Design review of a nanobody against a bacterial haloacid dehalogenase

The target was a bacterial haloacid dehalogenase, with this sequence: MQVVIFDFYGVIYNPLTSQPTAGLREFVELLNAQAVHCGVASSTQSSTIETFLQEHGLDSYFPVVIGSDKVTRIKPDPECYRAVAKAYTVQPADCIVIDDSLDAVAEAKQAGFETVFFGNDLDSFEKIATLLKL

The starting binder was a nanobody of 120 residues: QVQLQESGGGLVQPGGSLRLSCAASGSILSIFRVGWYRQAPGKQREQVATIFRNGVIIYADSVKGRFTISRDNAKNTVYLQMNSLKPEDTAVYYCNAFDFLGGGGYEDSWGQGTQVTVSS

Co-folded model of the target and the binder:
């Protein structure tokens, strides 16, 4: 595992609180400590995501932000995930996609990414960290 | 498209140092990422050191602690300081600039390369 690719809305961004999702900072700190890089792939515009990350002191963990402005096709098309992989010069198989959309997760898996559906039994970063043995 | 020209390669003994330079034909300040790759004979090109627009730096594990990437935005130049050189660092070193063009396109610019040979 070399790169973890995060959805923004409902994964990084909690729309109920307008804050980062609980546990996100601790999770990305664990990834960083293991030299695992992080990126964002979202149907939200890149500048909106970058501003949110800067406001919450998370921007240094996410040098690669691929929003709607950087692709020709939005989710569930896997173009945005491929763009993150391209920006890190890695293959889809070297990445894990964390997304709360079943259609997006299914298309990412068909495109060769490892995937984690953010929801149901895996609705917190603590549970995902346990799954990934972090 | 930005044009890139590497310099500073050469022959050096193990344990020695070299500083590579990459001059760009235009501003590198806004480019999404700039960096250094290398290719040894018979091997695939590999990432060595990268600077992203937001200042984050990534090194290959094999060079971490020995190589330092930096940039001088006023001179539109990227540097690679290579210390404690080993024979396995022998390669052609390429400067790279990668940027998104908006609407799904991207631009991937490469220099012609500079040879680094580490040999006793």
């Amino acid at each position: 595992m070399q790169v973890v690719i995060f959805d923004f809305y409902g994964v990084i961004y909690n729309p109920l609180t307008s804050q980062p999702t609980a546990g996100l900072r601790e999770f990305v700190e664990l990834l960083n400590a293991q030299a695992v890089h992080c990126g964002v792939a979202s149907s939200t515009q890149s500048s909106t995501i970058e501003t949110f990350l800067q406001e919450h002191g998370l921007d240094s963990y996410f040098p690669v932000v691929i929003g709607s402005d950087k692709v020709t096709r939005i989710k569930p098309d896997p173009e945005c995930y491929r763009a993150v992989a391209k920006a890190y010069t890695v293959q889809p198989a070297d990445c894990i996609v964390i997304d709360d959309s079943l259609d997006a997760v299914a298309e990412a898996k068909q495109a060769g990414f490892e995937t984690v559906f953010f929801g149901n039994d895996l609705d917190s970063f603590e549970k995902i960290a346990t799954l990934l043995k972090l | 498209q930005v044009q890139l020209q590497e310099s500073g390669g050469g022959l050096v003994q193990p344990g020695g140092s070299l500083r590579l330079s990459c001059a760009a034909s235009g501003s590198i300040l806004s480019i999404f990422r700039v960096g250094w790759y290398r290719q040894a004979p018979g091997k695939q090109r590999e990432q060595v050191a990268t600077i992203f627009r937001n200042g984050v730096i990534i090194y290959a594990d094999s060079v971490k602690g020995r190589f330092t990437i930096s940039r001088d935005n006023a001179k539109n130049t990227v540097y690679l300081q290579m210390n404690s050189l080993k024979p396995e660092d022998t390669a052609v070193y390429y400067c790279n600039a990668f940027d998104f063009l908006g609407g799904g396109g991207y631009e991937d610019s490469w220099g012609q390369g500079t040879q680094v040979t580490v040999s006793s």

The site combined a largely nonpolar patch, made up of target Pro63, the strand residues Val64 and Ile66, and Ala87 and Tyr88 on a helix, with a polar rim that included Asp59, Asp69, Lys70, Lys86 and Thr89. The binder's CDR2 lay over the Pro63 side, its CDR1 reached Val64 and Ala87, and its framework Tyr37 met Thr89. CDR3 spanned the surface between the two target lysines. Residues are numbered sequentially along each chain, without an antibody numbering scheme.

All structures and binding effects described here were computed, and none was measured in a laboratory. Each variant was made from the best design available at the time, called the parent sequence, and compared with it.

With tyrosine 106 changed to glutamate, the binder was predicted to match the parent sequence. Tyr106, in CDR3, had rested against target Lys86. Glutamate kept that contact and added a salt bridge, but brought no net gain, perhaps because an exposed ion pair must compete with water. The change was not kept.

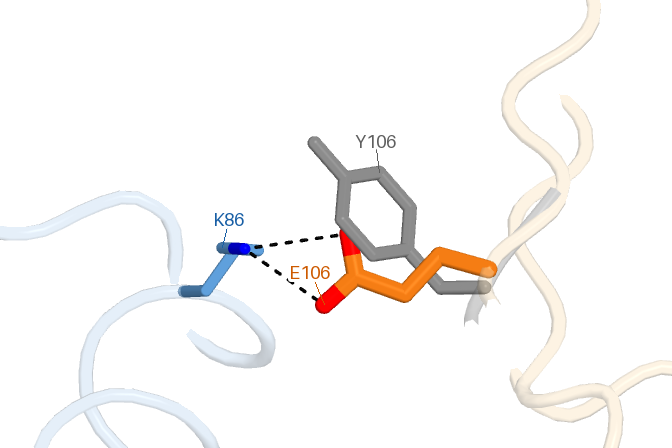
Tyrosine 106 to glutamate beside target Lys86, with the old side chain in gray, the new one in orange and the target in blue. Each close-up shows one of several predicted models, with close polar atoms joined by dashes; a bond that most other predictions lack is treated as absent in the text.

The binder bearing phenylalanine 100 to arginine fell far below the parent sequence in the prediction. This CDR3 ring had lain against target Ile66 and Lys70, and without it the binder could not be placed reliably. A positive charge probably suited neither the nonpolar isoleucine nor the lysine. Phe100 stayed.

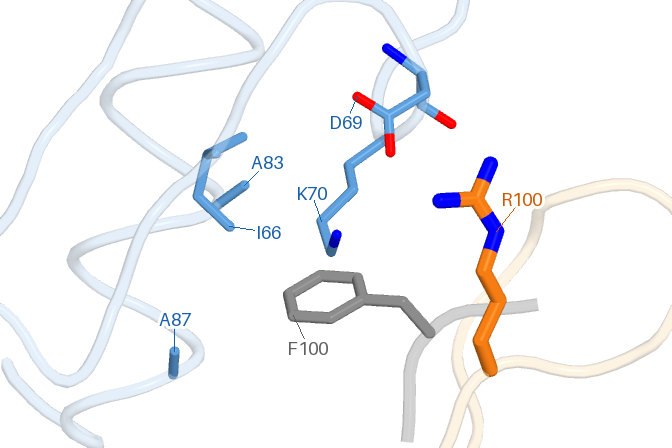
Phenylalanine 100 to arginine, laid onto the parent's pose, with target Ile66, Asp69, Lys70, Ala83 and Ala87.

The model suggested that changing phenylalanine 52 to tryptophan left affinity far lower than before. Phe52, in CDR2, had nestled among target Pro63, Val64 and Tyr88, whereas the variant gave no trustworthy complex. Since tryptophan is also aromatic, the likely difficulty was fitting its larger double ring into that space. The change was dropped.

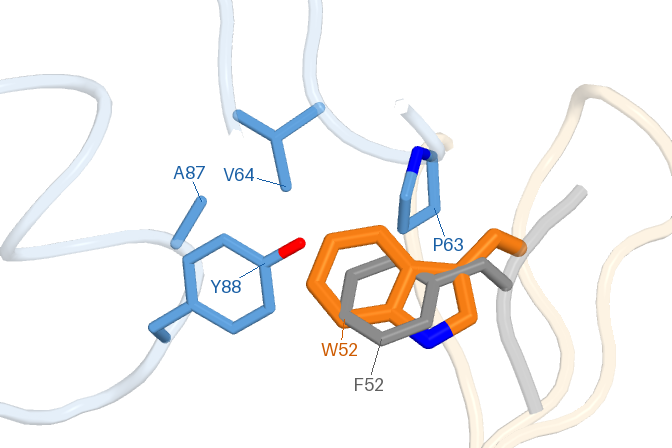
Phenylalanine 52 to tryptophan among target Pro63, Val64, Ala87 and Tyr88.

Per the model, changing valine 34 to isoleucine together with phenylalanine 52 to tyrosine probably boosted affinity. Binder Tyr52 preserved the ring's contacts with target Pro63, Val64 and Tyr88 and added a hydrogen bond to the backbone of Ala87. Position 34, in CDR1, made no lasting contact with the target before or after. The new hydroxyl was the more visible explanation, since it supplied a polar bond with little extra bulk, but neither change was tested alone. Both entered the parent sequence.

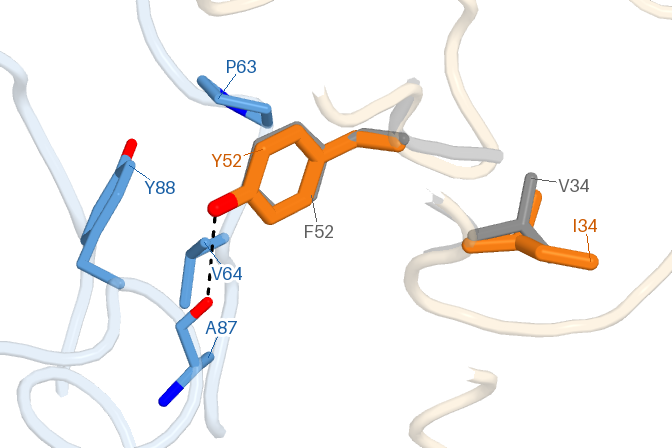
Phenylalanine 52 to tyrosine and valine 34 to isoleucine, with target Pro63, Val64, Ala87 and Tyr88.

With glycine 105 changed to aspartate, the binder was predicted to underperform the parent sequence. This CDR3 glycine had only grazed target Lys70, and the aspartate found no stable partner despite its complementary charge. Adding a side chain may have restricted the loop while offering nothing in return. Gly105 was retained.

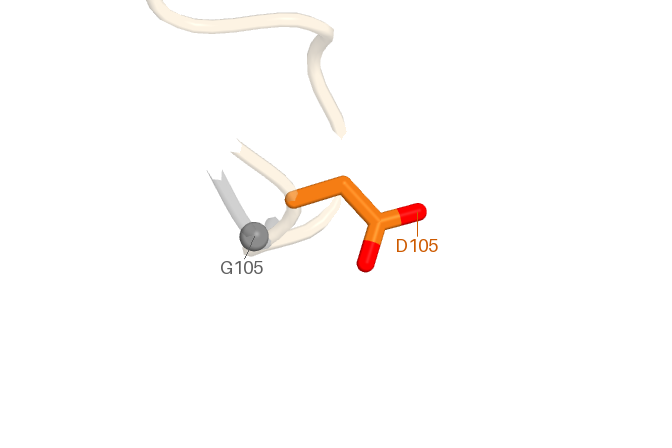
Glycine 105 to aspartate, with no target residue near enough to be drawn.

The binder bearing glycine 104 to tyrosine underperformed the parent sequence by a wide computed margin. Gly104, in CDR3, had skimmed target Asp69, Lys70, Val71, Thr72 and Glu79. The variant had no dependable placement, and those light contacts did not establish why. It was set aside.

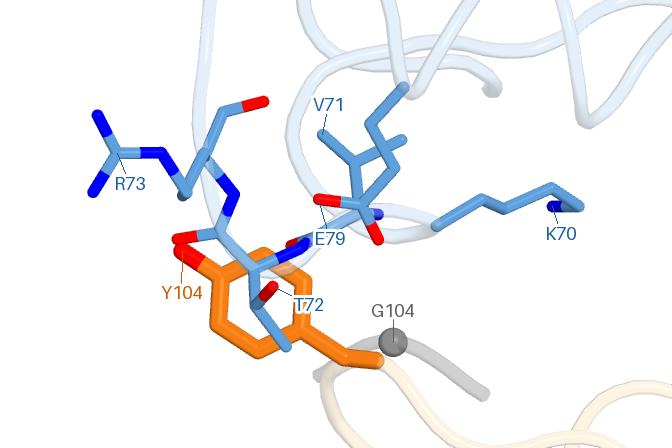
Glycine 104 to tyrosine, laid onto the parent's pose, with target Lys70, Val71, Thr72, Arg73 and Glu79.

The model suggested that tyrosine 52 to lysine, combined with phenylalanine 100 to histidine, left affinity much lower than before. In the parent, binder Tyr52 covered target Pro63, Val64 and Tyr88, while binder Phe100 now reached Ala83 and Ala87 as well as Ile66 and Lys70. No convincing complex emerged for the variant. Both replacements put more polar groups on largely nonpolar surface, a plausible cause, though their effects could not be separated. Neither was kept.

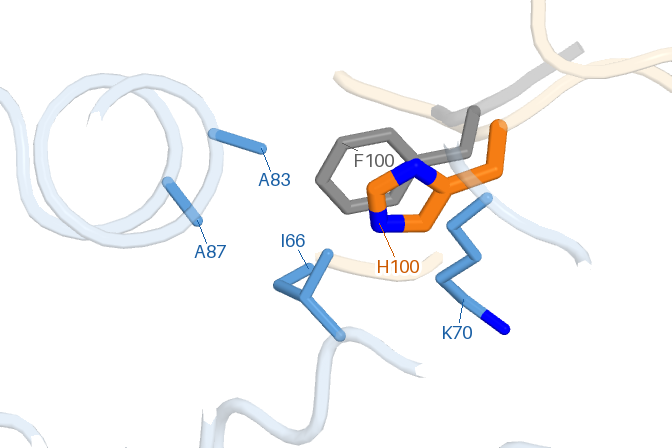
Phenylalanine 100 to histidine, laid onto the parent's pose, with target Ile66, Lys70, Ala83 and Ala87.

Per the model, changing phenylalanine 98 to leucine probably raised affinity a great deal. Leu98, in CDR3, touched the same target residues as the ring had, Lys86 and Ala87. The gains appeared elsewhere, as binder Phe32 reached target Ile66 and binder Asp108 formed a salt bridge with target Lys86. A smaller side chain that was still hydrophobic may have let its neighbours settle more closely onto the target. This variant became the parent sequence.

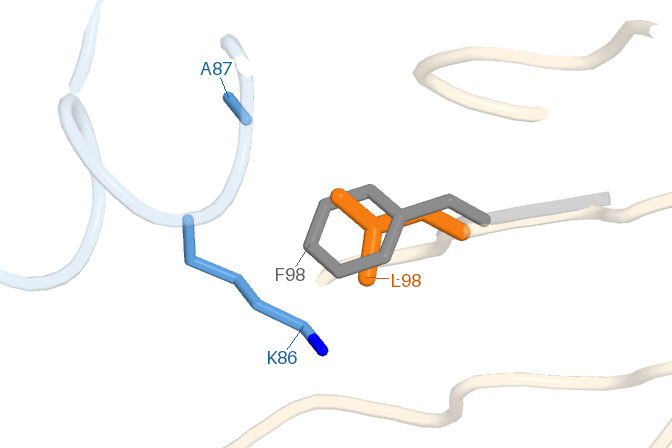
Phenylalanine 98 to leucine beside target Lys86 and Ala87.

With phenylalanine 100 changed to glutamate, the binder was predicted to do far worse than the parent sequence. The ring had covered target Ile66, Lys70, Ala83 and Ala87, and the model could not settle on a bound arrangement for its replacement. Any attraction to the lysine was presumably outweighed by the cost of placing a carboxylate against the nonpolar residues. The change was discarded.

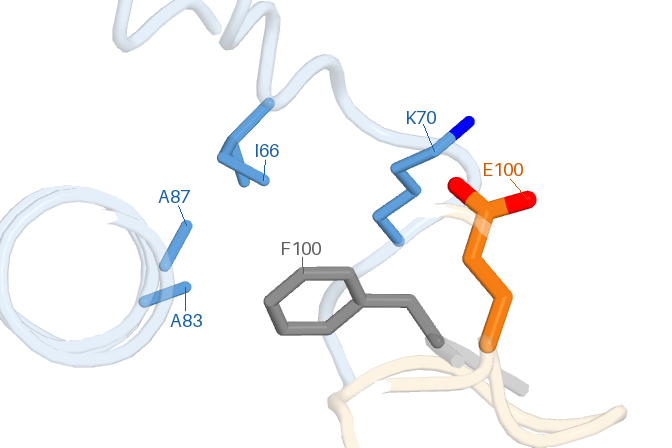
Phenylalanine 100 to glutamate, laid onto the parent's pose, with target Ile66, Lys70, Ala83 and Ala87.

The binder bearing glycine 104 to tryptophan performed like the parent sequence in the model. Of the glycine's glancing contacts, only the one with target Thr72 remained, and binder Gly103 lost its backbone hydrogen bond to target Asp69. Tolerance of so large a residue argued against bulk alone as the reason tyrosine had fared badly here, although the parent had since acquired Leu98. With nothing gained, Gly104 stayed.

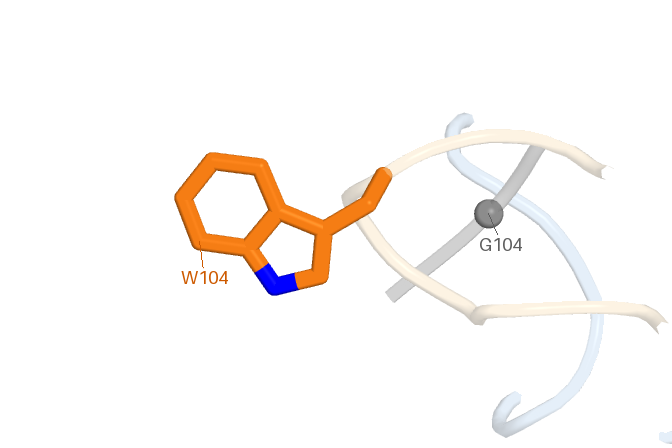
Glycine 104 to tryptophan, with the parent laid onto the new pose and no target residue near enough to be drawn.

The model suggested that tyrosine 106 to glutamate, tried again on the current parent sequence, left affinity higher than before. Glu106 leaned on target Lys86 as the tyrosine had, this time without a salt bridge. Binder Gly105 gained a backbone hydrogen bond with target Lys70, and framework Gln47 met target Thr89. Meanwhile binder Gly103 released target Asp69, and binder Phe100 drew away from Ala83 and Ala87. The benefit therefore seemed to come from a resettling of CDR3, and it showed that a neutral change could become useful once other positions had changed. Glu106 was carried forward.

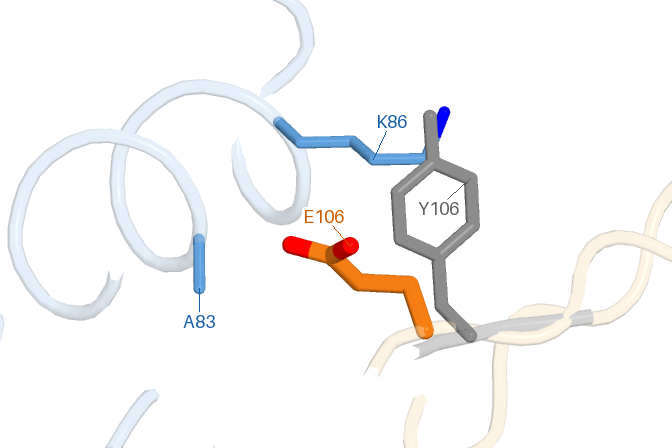
Tyrosine 106 to glutamate, with target Ala83 and Lys86.

Per the model, changing arginine 53 to aspartate probably lowered affinity sharply. Arg53, in CDR2, sat close to the like charge of target Lys70, but it also formed a salt bridge with target Glu50. Aspartate replaced that pairing with two neighbouring negative charges, the likeliest source of the loss. Binder Asn54 also switched its hydrogen bond from the backbone of target Asp59 to that of Pro63, and the recently gained contacts of binder Gln47 and Gly105 disappeared. Arg53 was retained.

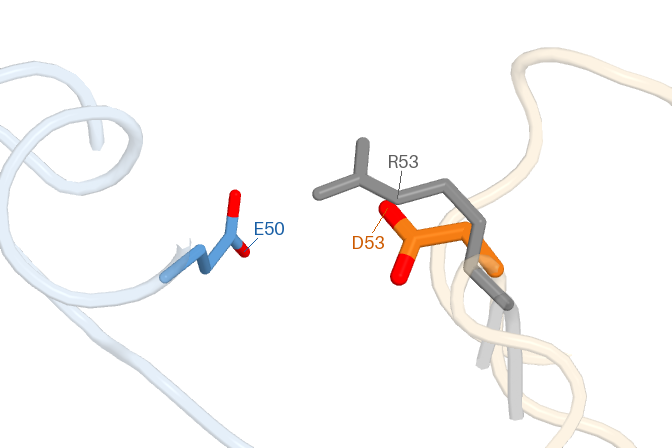
Arginine 53 to aspartate beside target Glu50.

With phenylalanine 100 changed to glutamine, the binder was predicted to fall far short of the parent sequence. The ring's contacts with target Ile66 and Lys70 gave way to an uncertain placement of the whole binder. Because glutamine is uncharged, this suggested that avoiding charge was not enough and that the nonpolar ring itself mattered. The parent sequence stood.

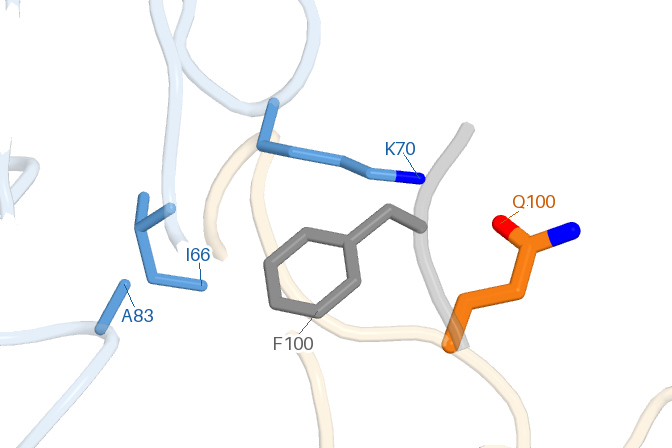
Phenylalanine 100 to glutamine, with target Ile66, Lys70 and Ala83.

The binder bearing isoleucine 58 to leucine and glycine 105 to asparagine underperformed the parent sequence in the prediction. Leu58, in CDR2, kept the contacts with target His37 and Tyr88, but binder Asn105 lost the backbone bond to target Lys70, and binder Gln47 left Thr89. In exchange, binder Phe100 regained target Ala83, Gly103 bonded to target Asp69 again, and Glu106 formed a salt bridge with target Lys86, none of which made up the difference. The earlier aspartate result cast suspicion on position 105 without clearing position 58. Both changes were dropped.

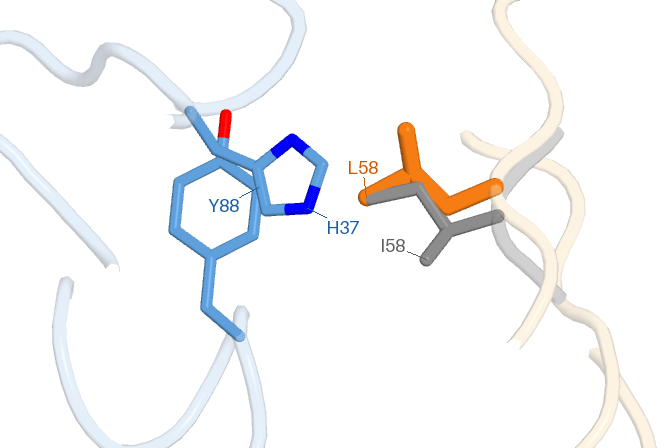
Isoleucine 58 to leucine beside target His37 and Tyr88.

The model suggested that phenylalanine 100 to aspartate, together with leucine 101 to glutamine, left affinity far lower than before. Binder Phe100 had pressed against target Ile66 and Lys70, while its CDR3 neighbour Leu101 had only brushed Asp69. The variant yielded no credible complex. Loss of the ring could have been sufficient, judging by the single changes at position 100, so little was learned about position 101. Neither change was adopted.

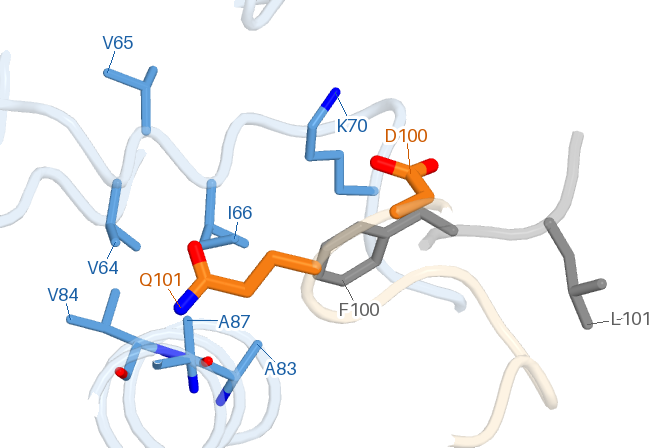
Phenylalanine 100 to aspartate and leucine 101 to glutamine, laid onto the parent's pose, with target residues including Val64, Ile66, Lys70, Ala83 and Ala87.

Per the model, changing glycine 102 to lysine and glycine 104 to asparagine probably reduced affinity greatly. In CDR3, Lys102 remained only marginally in touch with target Asp69 and formed no salt bridge, while Asn104 kept just a faint contact with Thr72. Binder Gly105 lost its backbone bond to target Lys70, although binder Phe100 gained Ala83. Replacing two glycines at once may have disfavoured the loop's bound shape, but the share of each was unknown. Both glycines stayed.

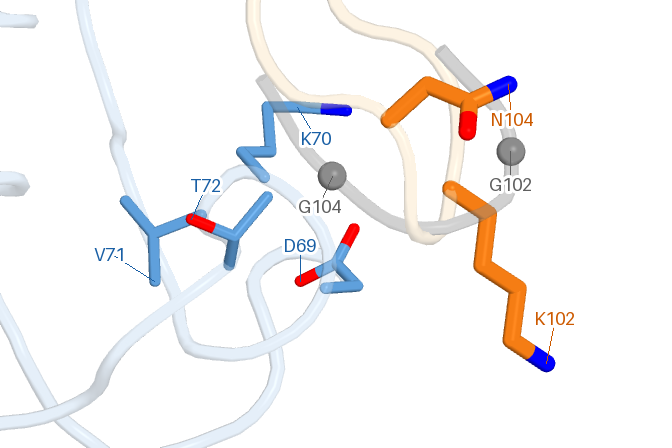
Glycine 102 to lysine and glycine 104 to asparagine, with target Asp69, Lys70, Val71 and Thr72.

With leucine 98 changed to proline, the binder was predicted to trail the parent sequence by a long way. Leucine had sat against target Lys86 and Ala87, and the proline variant could not be positioned with any assurance. Proline restricts the backbone and lacks an amide hydrogen, so it may have distorted the base of CDR3. Leu98 was kept.

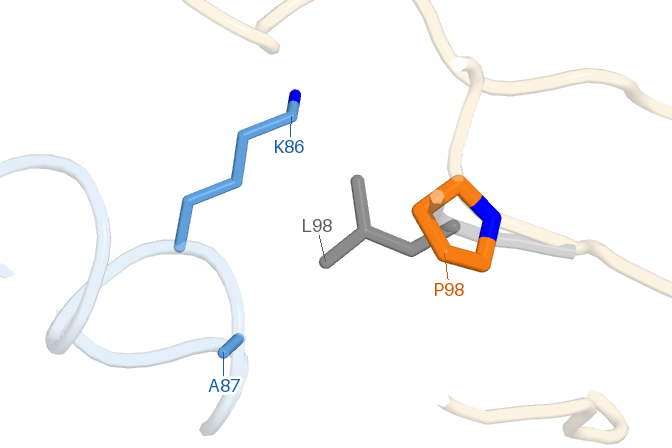
Leucine 98 to proline, laid onto the parent's pose, with target Lys86 and Ala87.

The binder bearing phenylalanine 100 to tryptophan greatly underperformed the parent sequence in the model. Locally the fit looked good, since Trp100 kept target Ile66 and Lys70, reached Ala83 and hydrogen bonded to the Lys70 backbone. However, binder Phe32 traded target Ile66 for Ala87, binder Leu98 lost Lys86, and binder Gln47 lost Thr89. The larger ring appeared to win its contacts at the expense of the surrounding interface, and it was not adopted.

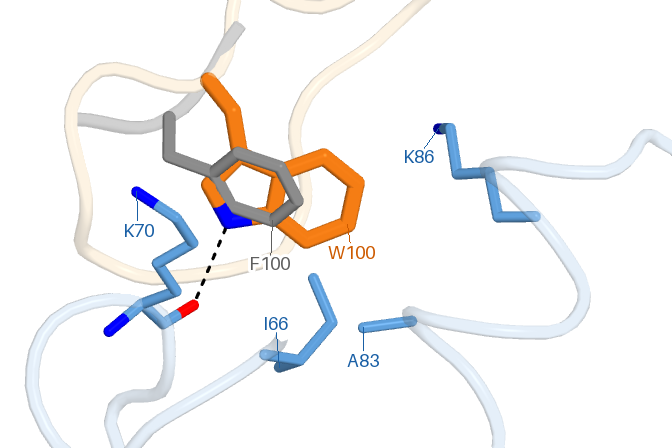
Phenylalanine 100 to tryptophan, with target Ile66, Lys70, Ala83 and Lys86.

The best design overall carried valine 34 to isoleucine, phenylalanine 52 to tyrosine, phenylalanine 98 to leucine and tyrosine 106 to glutamate. It was predicted to bind far better than the starting nanobody, and its interface was modelled with confidence. Its sequence was: QVQLQESGGGLVQPGGSLRLSCAASGSILSIFRIGWYRQAPGKQREQVATIYRNGVIIYADSVKGRFTISRDNAKNTVYLQMNSLKPEDTAVYYCNALDFLGGGGEEDSWGQGTQVTVSS

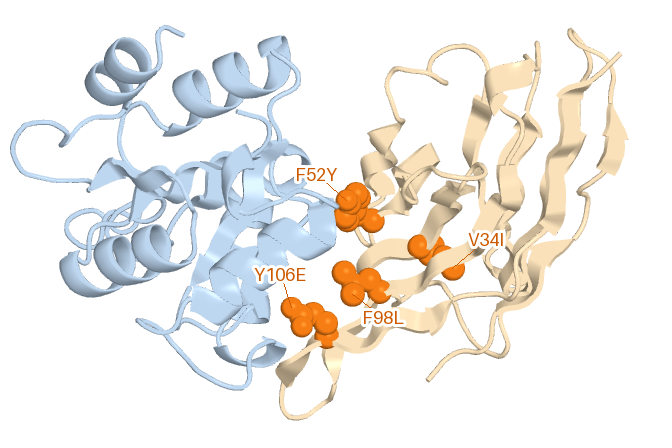
The whole final complex, with the target in pale blue, the binder in pale orange and the side chains that differ from the start as orange spheres.

The predictions favored closely sized hydrophobic side chains over the target's nonpolar patch. Binder position 100 was best served by phenylalanine against target Ile66 and Lys70, with charged, polar and larger replacements all faring far worse. Position 52 suited a single aromatic ring against target Pro63, Val64 and Tyr88, and tyrosine, introduced alongside Ile34, added a bond to the target backbone. At position 98, leucine was preferred to both phenylalanine and proline. Binder Phe32, Arg33, Tyr37, Asn54 and Val56 also supported the interface but were never varied, and Ile58 was never varied alone.

Around the rim, the predictions favored binder Arg53 opposite target Glu50, and the acidic Glu106 and Asp108 near target Lys86, although Glu106 helped only after the earlier changes were in place. They also favored a glycine-rich CDR3 along target Asp69 and Lys70, especially at Gly105, even though position 104 tolerated tryptophan. They argued against tryptophan at positions 52 and 100, against reversing the charge at position 53, and against accepting a new hydrogen bond or salt bridge as a gain without checking what the rest of the interface had given up.